Designing a small binder for a PAS/PAC sensor hybrid histidine kinase

A single tyrosine is the only aromatic residue at this site on a PAS/PAC sensor hybrid histidine kinase from Burkholderiaceae. It sits in a loop at the end of a strand, beside a helix that displays aspartates, serines and small nonpolar side chains. The binder has 94 residues. All structures and binding changes described here are computed, and none has been checked by measurement.

Target sequence: MTTVLFVDDHQDAADSLSAIATALGHHSAVAYDGASAVRLAAETAFDLIFLDVSLPDEDGRDTCERIRVGASQNATVIALTGYAEIRGTQEMQKFDDCFIKPLDIDELESLLNGRG

Starting binder: ETVIFEPEEEVRNATLTRRQIRDLERREPVRITVGGRTYNITADFIFFARNRIIFVFDIVDDPDGRKIIVIIDTDRDGGDIDVYIFVVNRHRIR

Predicted structure:
Amino acid sequence: MTTVLFVDDHQDAADSLSAIATALGHHSAVAYDGASAVRLAAETAFDLIFLDVSLPDEDGRDTCERIRVGASQNATVIALTGYAEIRGTQEMQKFDDCFIKPLDIDELESLLNGRG
Amino acid sequence: ETVIFEPEEEVRNATLTRRQIRDLERREPVRITVGGRTYNITADFIFFARNRIIFVFDIVDDPDGRKIIVIIDTDRDGGDIDVYIFVVNRHRIR
Repeated sequence: MTTVLFVDDHQDAADSLSAIATALGHHSAVAYDGASAVRLAAETAFDLIFLDVSLPDEDGRDTCERIRVGASQNATVIALTGYAEIRGTQEMQKFDDCFIKPLDIDELESLLNGRG
Repeated sequence: ETVIFEPEEEVRNATLTRRQIRDLERREPVRITVGGRTYNITADFIFFARNRIIFVFDIVDDPDGRKIIVIIDTDRDGGDIDVYIFVVNRHRIR
């Protein structure tokens, strides 16, 4: 069982991924902006966080930094981006990994089971 | 706004006909029964994975915003399929 947070302003997509994680037997939550993500991550120690880098209120990299000083400081934080060319850049080094949207379900299941 | 999802109901080894599966893939409405309740569902999202297909549905006119998840495990070599149906609750928190 993994406690996972999905952070994405695309609400229907984020909700669908969270609902799938729940059906697969994990605890799951969704935040639709950076401020809400930081608040939830401070209240609950998440094991895994999928974080859209393009959030409506702040840069996802700043959100990641704020998460790492709270209860979820040990979470695996995976950046989600629509832009393949920014993977591996200096800007993405704050995250544990970076995936191109849309998130692959096989990869989601692998990470939820602790074998990312 | 923040949301959590919690499991409400699970049906293992559910049965869907080939026609119902085809209708789901085409995003056509399908009537299903889970735990004695009948739902009219239309797939909002379809996810394809190596060994499974996952359908995500919003329950039409549900005041609780519940979702139905249908997982179809496809057999790589044997031709057998298994169907699992989940009802999950959506709770707003703040």

The binder's first strand pairs with the target strand running from Ser28 to Ala31, while its sheet covers the target helix from Asp12 to Ala23. Each variant is compared with the parent sequence, meaning the best design so far. All swaps are in the binder.

Variant 1. If Arg90 to Leu is engineered into strand 6, the target is predicted to find the binder a looser partner. Arginine forms a salt bridge with target Asp15 and a hydrogen bond to target Tyr32. Leucine can make neither, which probably explains the loss, and some first-strand contacts also disappear. The swap is dropped.

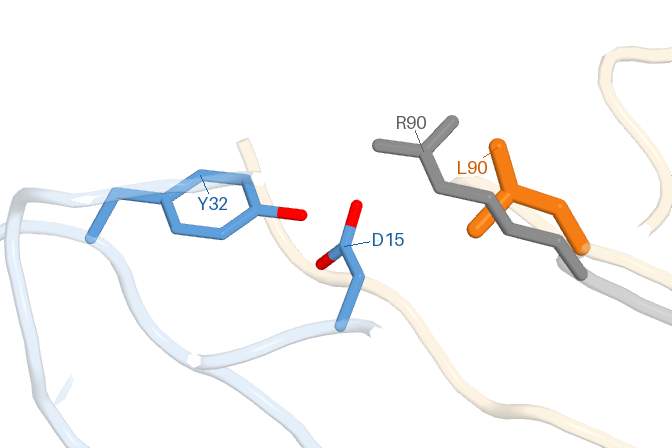
Arg90 to Leu near target Asp15 and Tyr32, with the old side chain gray, the new one orange and target residues blue. Each close-up shows one of several predicted models, with close polar atoms joined by dashes; some don't hold up in repeat predictions, and the text doesn't count them.

Variant 2. Per the model, binding after Phe5 to Tyr moves neither up nor down. Both rings lie against target Asp15, Ser18, Ala19 and Thr22. Tyrosine adds a hydrogen bond to Asp15 but gives up Val30 and the backbone bond to Ser28, so gain and loss may cancel. Phe5 stays.

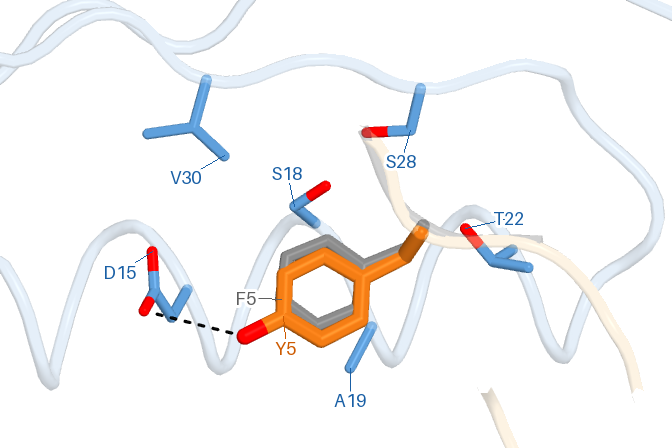
Phe5 to Tyr with target Asp15, Ser18, Ala19, Thr22, Ser28 and Val30.

Variant 3. Once Val56 to Asn is in place in strand 4, the binder is expected to bind more loosely. Valine rests on target Ser16 and Ile20, whereas asparagine hydrogen-bonds to Ser16 and leaves Ile20. The polar bonds apparently fail to repay the lost nonpolar contact, and valine is retained.

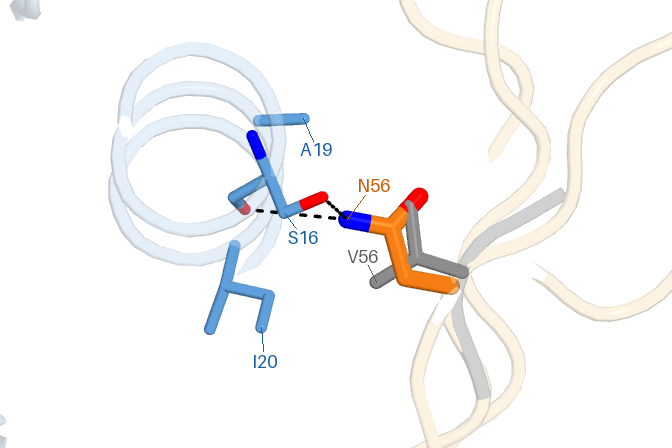
Val56 to Asn with target Ser16, Ala19 and Ile20.

Variant 4. With Glu1 to Gly at its amino terminus, the binder is predicted to be a tighter partner. Glutamate leans on target Tyr32, while glycine makes a backbone hydrogen bond to it, plausibly extending the strand pairing. This becomes the parent sequence.

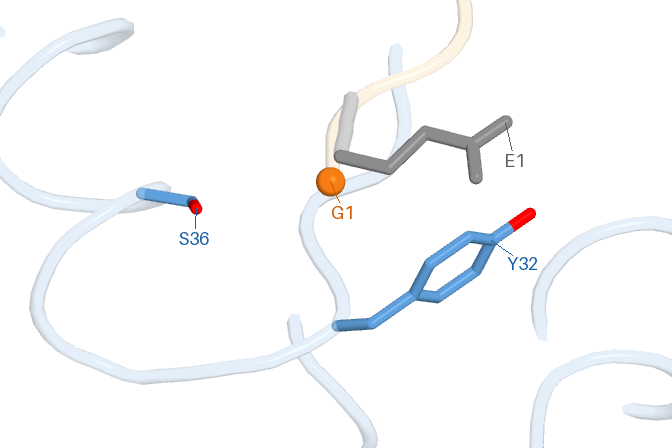
Glu1 to Gly with target Tyr32 and Ser36.

Variant 5. Modelled binding after Ile69 to Phe and Val88 to Ala falls sharply. In the parent sequence, Ile69 covers target Ala19 and Ala23, and Val88 covers Ala19 and Thr22. The variant cannot be placed reliably on the target, so its contacts are unknown. Enlarging one side chain and shrinking the other may spoil a close fit, and both swaps are discarded.

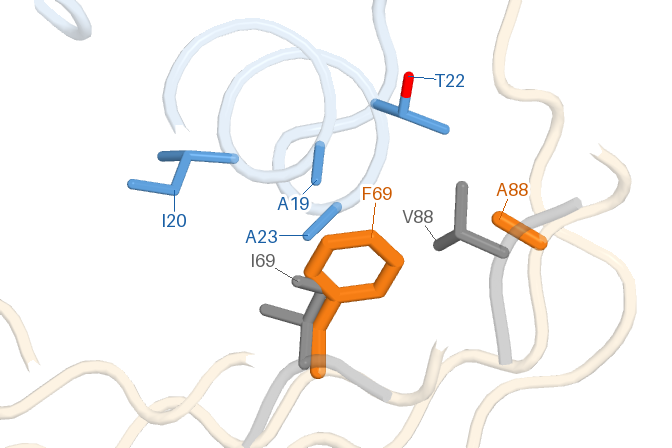
Ile69 to Phe and Val88 to Ala with target Ala19, Ile20, Thr22 and Ala23.

Variant 6. Once Ile4 to Gln and Phe5 to Met are made, the binder is predicted to bind far more loosely. Glutamine exchanges packing on target Ala29 for a hydrogen bond to the Ser28 backbone, and methionine misses Ala19 and Val30. Binder Ile69 also loses its hold, and binder Asp58 approaches the like-charged target Asp12. The interface seems to shift, though neither swap can be blamed alone. Neither is kept.

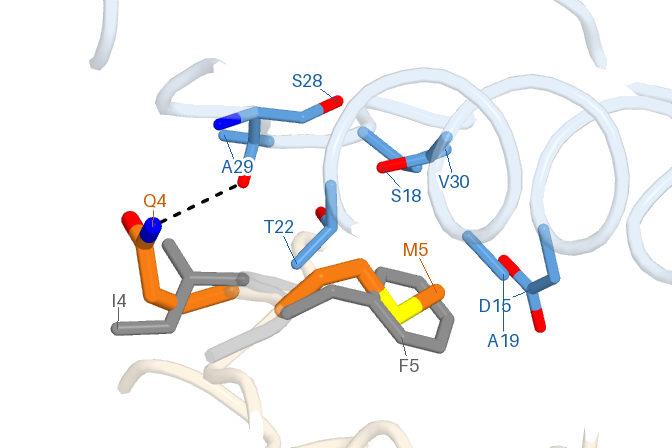
Phe5 to Met and Ile4 to Gln with target Asp15, Ser18, Ala19, Thr22, Ser28, Ala29 and Val30.

Variant 7. If Ile4 to Ala, Glu6 to Lys and Val56 to Leu are introduced together, the target is expected to find a much looser partner. Alanine only grazes target Ala29, and position 6 remains marginal. Leucine, like asparagine earlier, loses Ile20, hinting that valine's shape matters as well as its nonpolar character. The individual effects cannot be separated, and the parent sequence stands.

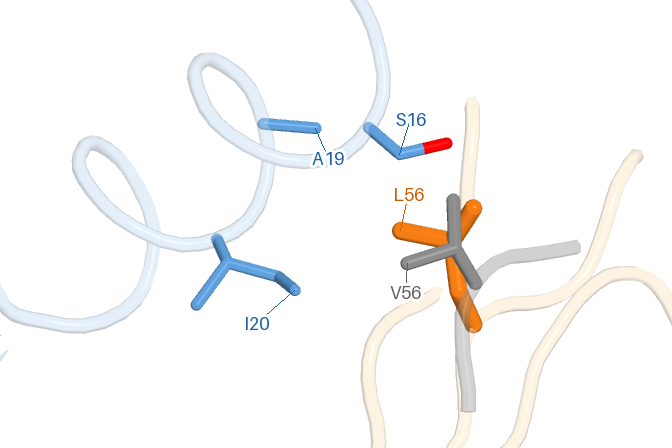
Val56 to Leu with target Ser16, Ala19 and Ile20.

Variant 8. Per the model, binding after Thr2 to Ala and Asp44 to Phe moves upward. Alanine keeps target Leu40 but releases Ala31 and Ser36, while binder Gly1 gains a hydrogen bond to Ser36 and binder Val3 reaches Val30. Phenylalanine makes no lasting contact here, yet the swap removes a negative charge near target Asp12. Either better strand seating or less repulsion could contribute. Both swaps are carried forward.

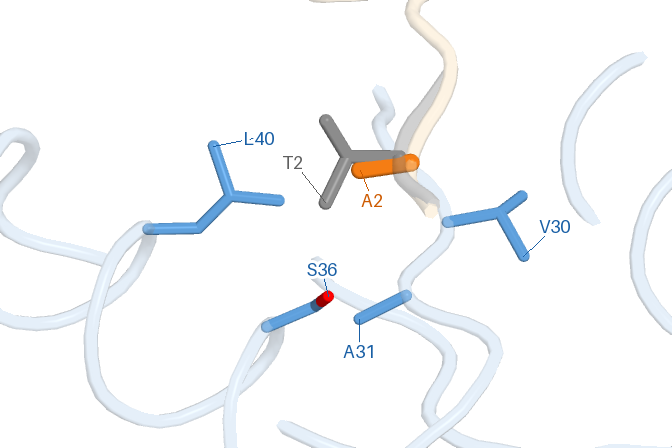
Thr2 to Ala with target Val30, Ala31, Ser36 and Leu40.

Variant 9. With Phe86 to Tyr and Arg94 to Met, the binder is predicted to bind as before. Either ring at 86 rests on target Ala23. Methionine settles against target Ser36, Arg39 and Leu40, where arginine only brushed Arg39. The extra contact brings no net benefit, and the pair is set aside.

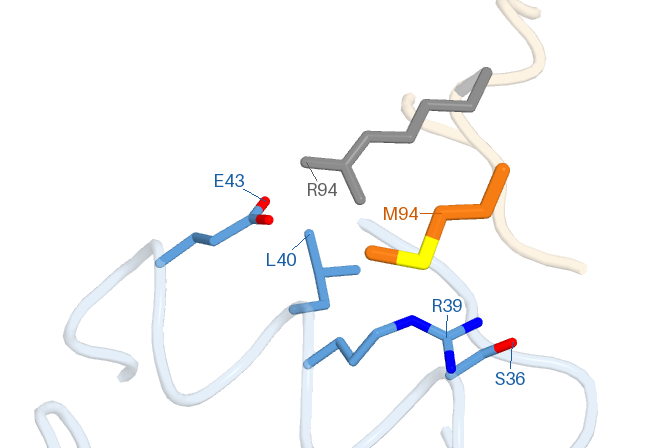
Arg94 to Met with target Ser36, Arg39, Leu40 and Glu43.

Variant 10. If Phe57 to Ala is engineered into strand 4, the target is predicted to find a tighter partner. Neither side chain holds a target contact, so the effect is presumably indirect. Binder Arg52 gains a salt bridge to target Asp106, while minor packing elsewhere is lost, but the cause remains uncertain. This is the new parent sequence.

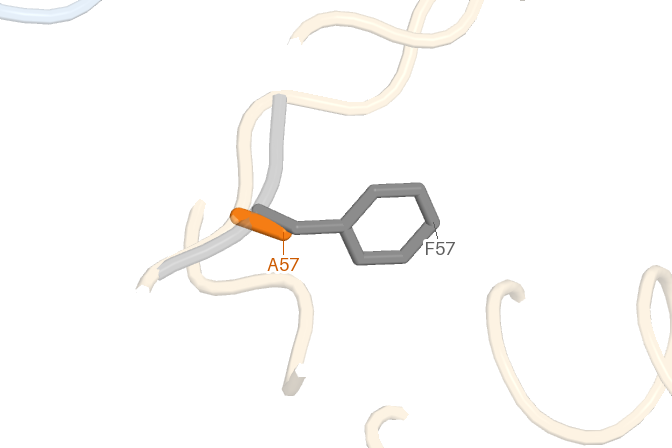
Phe57 to Ala, with no target residue close enough to be drawn.

Variant 11. Computed binding after Tyr84 to Phe stays level. Neither residue at this strand 6 position engages the target, consistent with the hydroxyl being dispensable. Tyr84 remains.

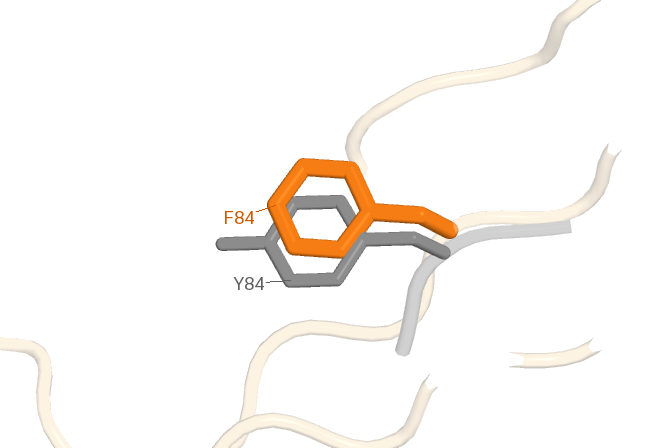
Tyr84 to Phe, with no target residue close enough to be drawn.

Variant 12. Once Phe45 to Gln, Arg52 to Asn and Arg94 to Lys are made, the binder is expected to bind much as before. Glutamine keeps target Ser16 but leaves Asp12 and Ala13. Asparagine forfeits salt bridges to Asp106 and Glu109, and lysine loses a backbone hydrogen bond to Arg39. These contacts may be worth little, or the swaps may offset one another. None is kept.

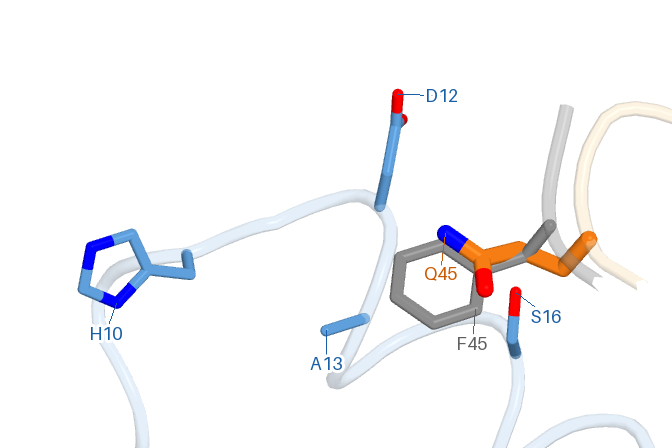
Phe45 to Gln with target His10, Asp12, Ala13 and Ser16.

Variant 13. With Glu6 to Asp and Ile69 to Met, the binder is predicted to be a looser partner. Either acid at 6 scarcely reaches target Thr22. Methionine keeps Ala19 but loses Ala23, and binder Val88 slips off Ala19. Poorer coverage of the helix is a plausible cause, although position 69 is not tested alone. Both swaps are dropped.

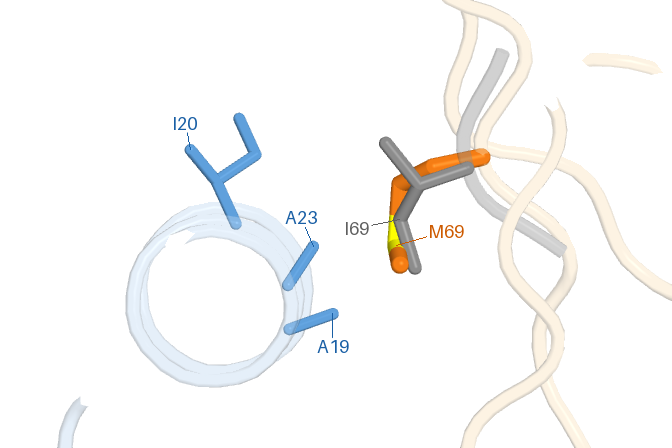
Ile69 to Met with target Ala19, Ile20 and Ala23.

Variant 14. Per the model, binding after Arg94 to Gln moves neither way. The terminal residue loses its backbone hydrogen bond to target Arg39, which suggests that this bond contributes little. The parent sequence is unchanged.

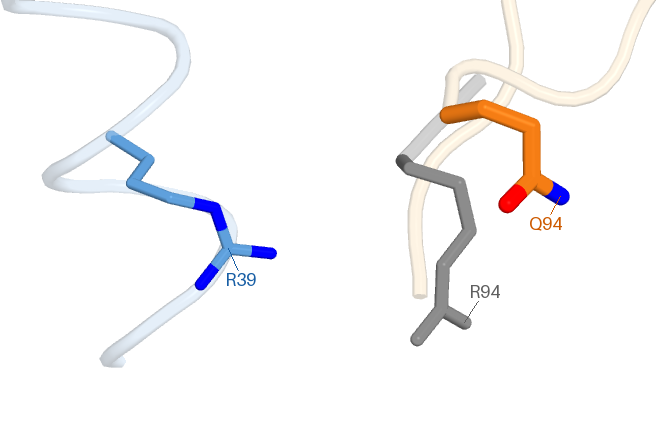
Arg94 to Gln with target Arg39.

Variant 15. Once Ile71 to Val is in place in strand 5, the binder is predicted to bind as before. Isoleucine only skims target Leu24, so the shorter valine has little contact to lose. Ile71 stays.

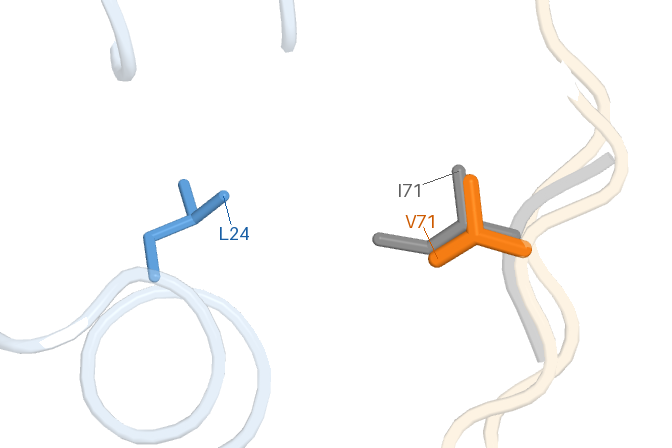
Ile71 to Val with target Leu24.

Variant 16. If Phe45 to Asn, Phe47 to Gln and Arg94 to Gln are combined, the target is expected to find a tighter partner. Asparagine retains only target Ser16. Glutamine at 47 retains Ile105 but leaves Ser16, Leu17 and Ile20, and position 94 loses Arg39. The shrinking contacts do not explain the gain. Arg94 to Gln was neutral alone, which points tentatively to the two strand 3 swaps. All three enter the parent sequence.

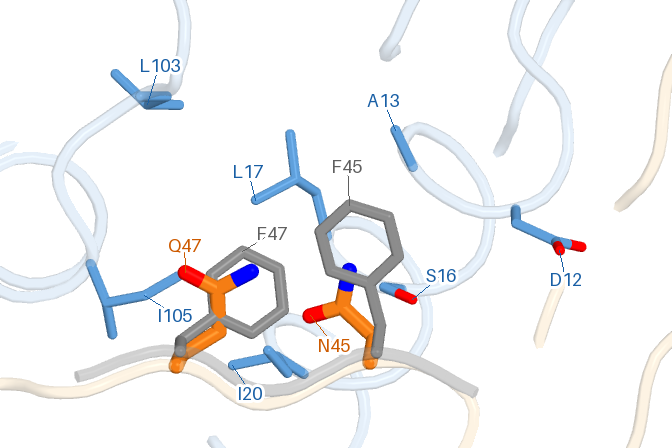
Phe47 to Gln and Phe45 to Asn with target Asp12, Ala13, Ser16, Leu17, Ile20, Leu103 and Ile105.

Variant 17. Modelled binding after Ala2 to Gly and Arg50 to Phe holds steady. Glycine gives up target Ala31, on which Ala2 now rests, and binder Gly1 loses its bonds to Tyr32 and Asp33 without an evident penalty. Position 50 still bonds to target Asp106 through its backbone, which needs no particular side chain. Neither swap is kept.

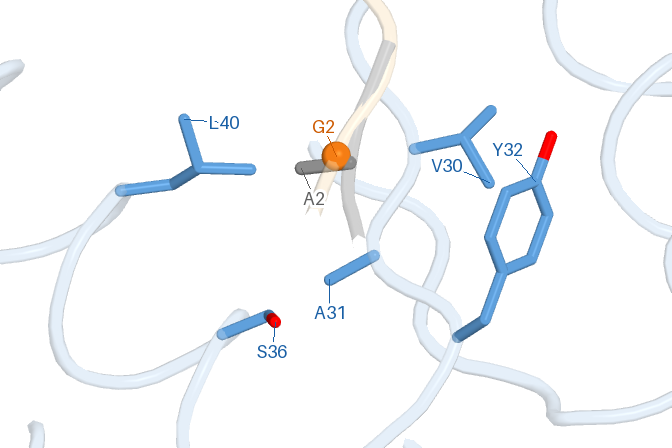
Ala2 to Gly with target Val30, Ala31, Tyr32, Ser36 and Leu40.

Variant 18. With Gln47 to Phe, Ile71 to Val and Ile93 to Leu, the binder is predicted to bind as before. Phenylalanine recovers target Ser16, Leu17 and Ile20, valine leaves Leu24, and leucine preserves contact with Leu40. Binder Asn45 gains a hydrogen bond to Ser16, while binder Ile69 loses Ala23. Restoring the ring has no net effect in this company, so glutamine at 47 may not be essential. The parent sequence stands.

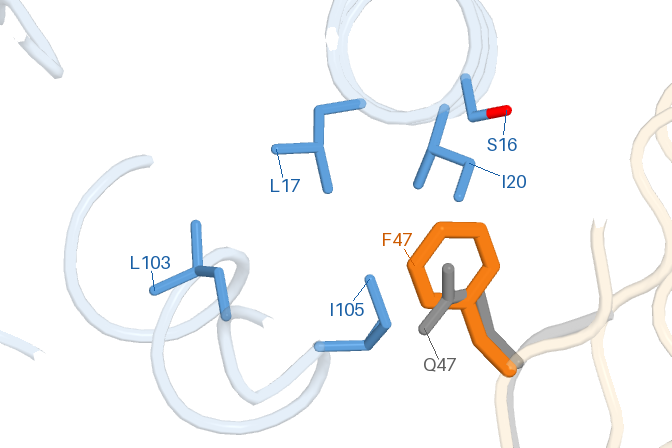
Gln47 to Phe with target Ser16, Leu17, Ile20, Leu103 and Ile105.

Variant 19. If Phe5 to His and Phe44 to Leu are introduced, the target is predicted to find a looser partner. Histidine hydrogen-bonds to target Ser18 but loses Thr22 and Val30. Leucine loses the contact that Phe44 now makes with target Asp12. Either reduction in ring surface could be responsible, and both swaps are dropped.

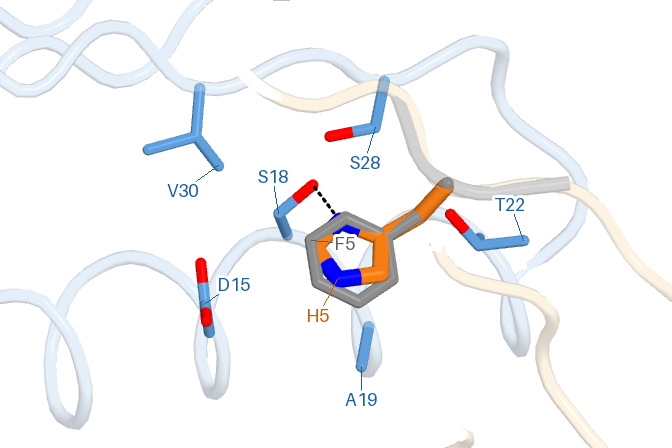
Phe5 to His with target Asp15, Ser18, Ala19, Thr22, Ser28 and Val30.

The best design overall is variant 16, which has a confidently modelled interface and is predicted to bind far better than the start. It carries Glu1 to Gly, Thr2 to Ala, Asp44 to Phe, Phe45 to Asn, Phe47 to Gln, Phe57 to Ala and Arg94 to Gln.

Final binder: GAVIFEPEEEVRNATLTRRQIRDLERREPVRITVGGRTYNITAFNIQFARNRIIFVADIVDDPDGRKIIVIIDTDRDGGDIDVYIFVVNRHRIQ

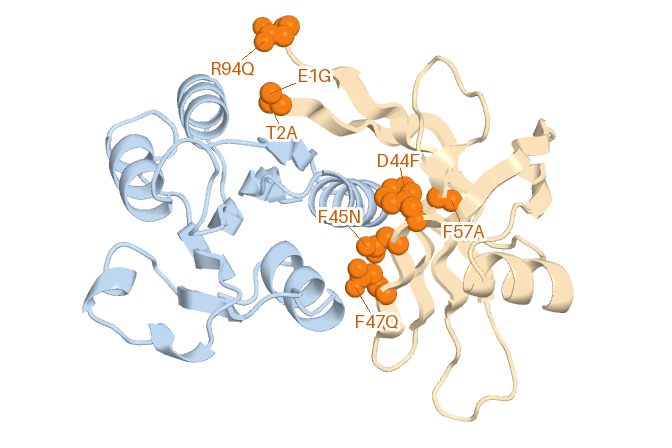
The final complex, with the target pale blue, the binder pale orange and side chains that differ from the start as orange spheres.

For this target, the predictions favor a first strand that pairs with Ser28, Val30 and Tyr32, beginning with small residues and carrying phenylalanine or tyrosine at binder position 5. They favor branched nonpolar side chains over the target's Ala19, Ile20, Thr22 and Ala23: valine at 56 and, on evidence from combined swaps, isoleucine at 69 and valine at 88. Arginine at 90 suits target Asp15 and Tyr32. Alanine is preferred to phenylalanine at 57, binder positions 45 and 47 accept polar amides, and positions 71, 84 and 94 tolerate the swaps tried.

The predictions argue against removing Arg90, reshaping the nonpolar side chains over the helix, or trading Val56's packing for hydrogen bonds. Less firmly, they discourage losing Ile4 or placing an acid near target Asp12.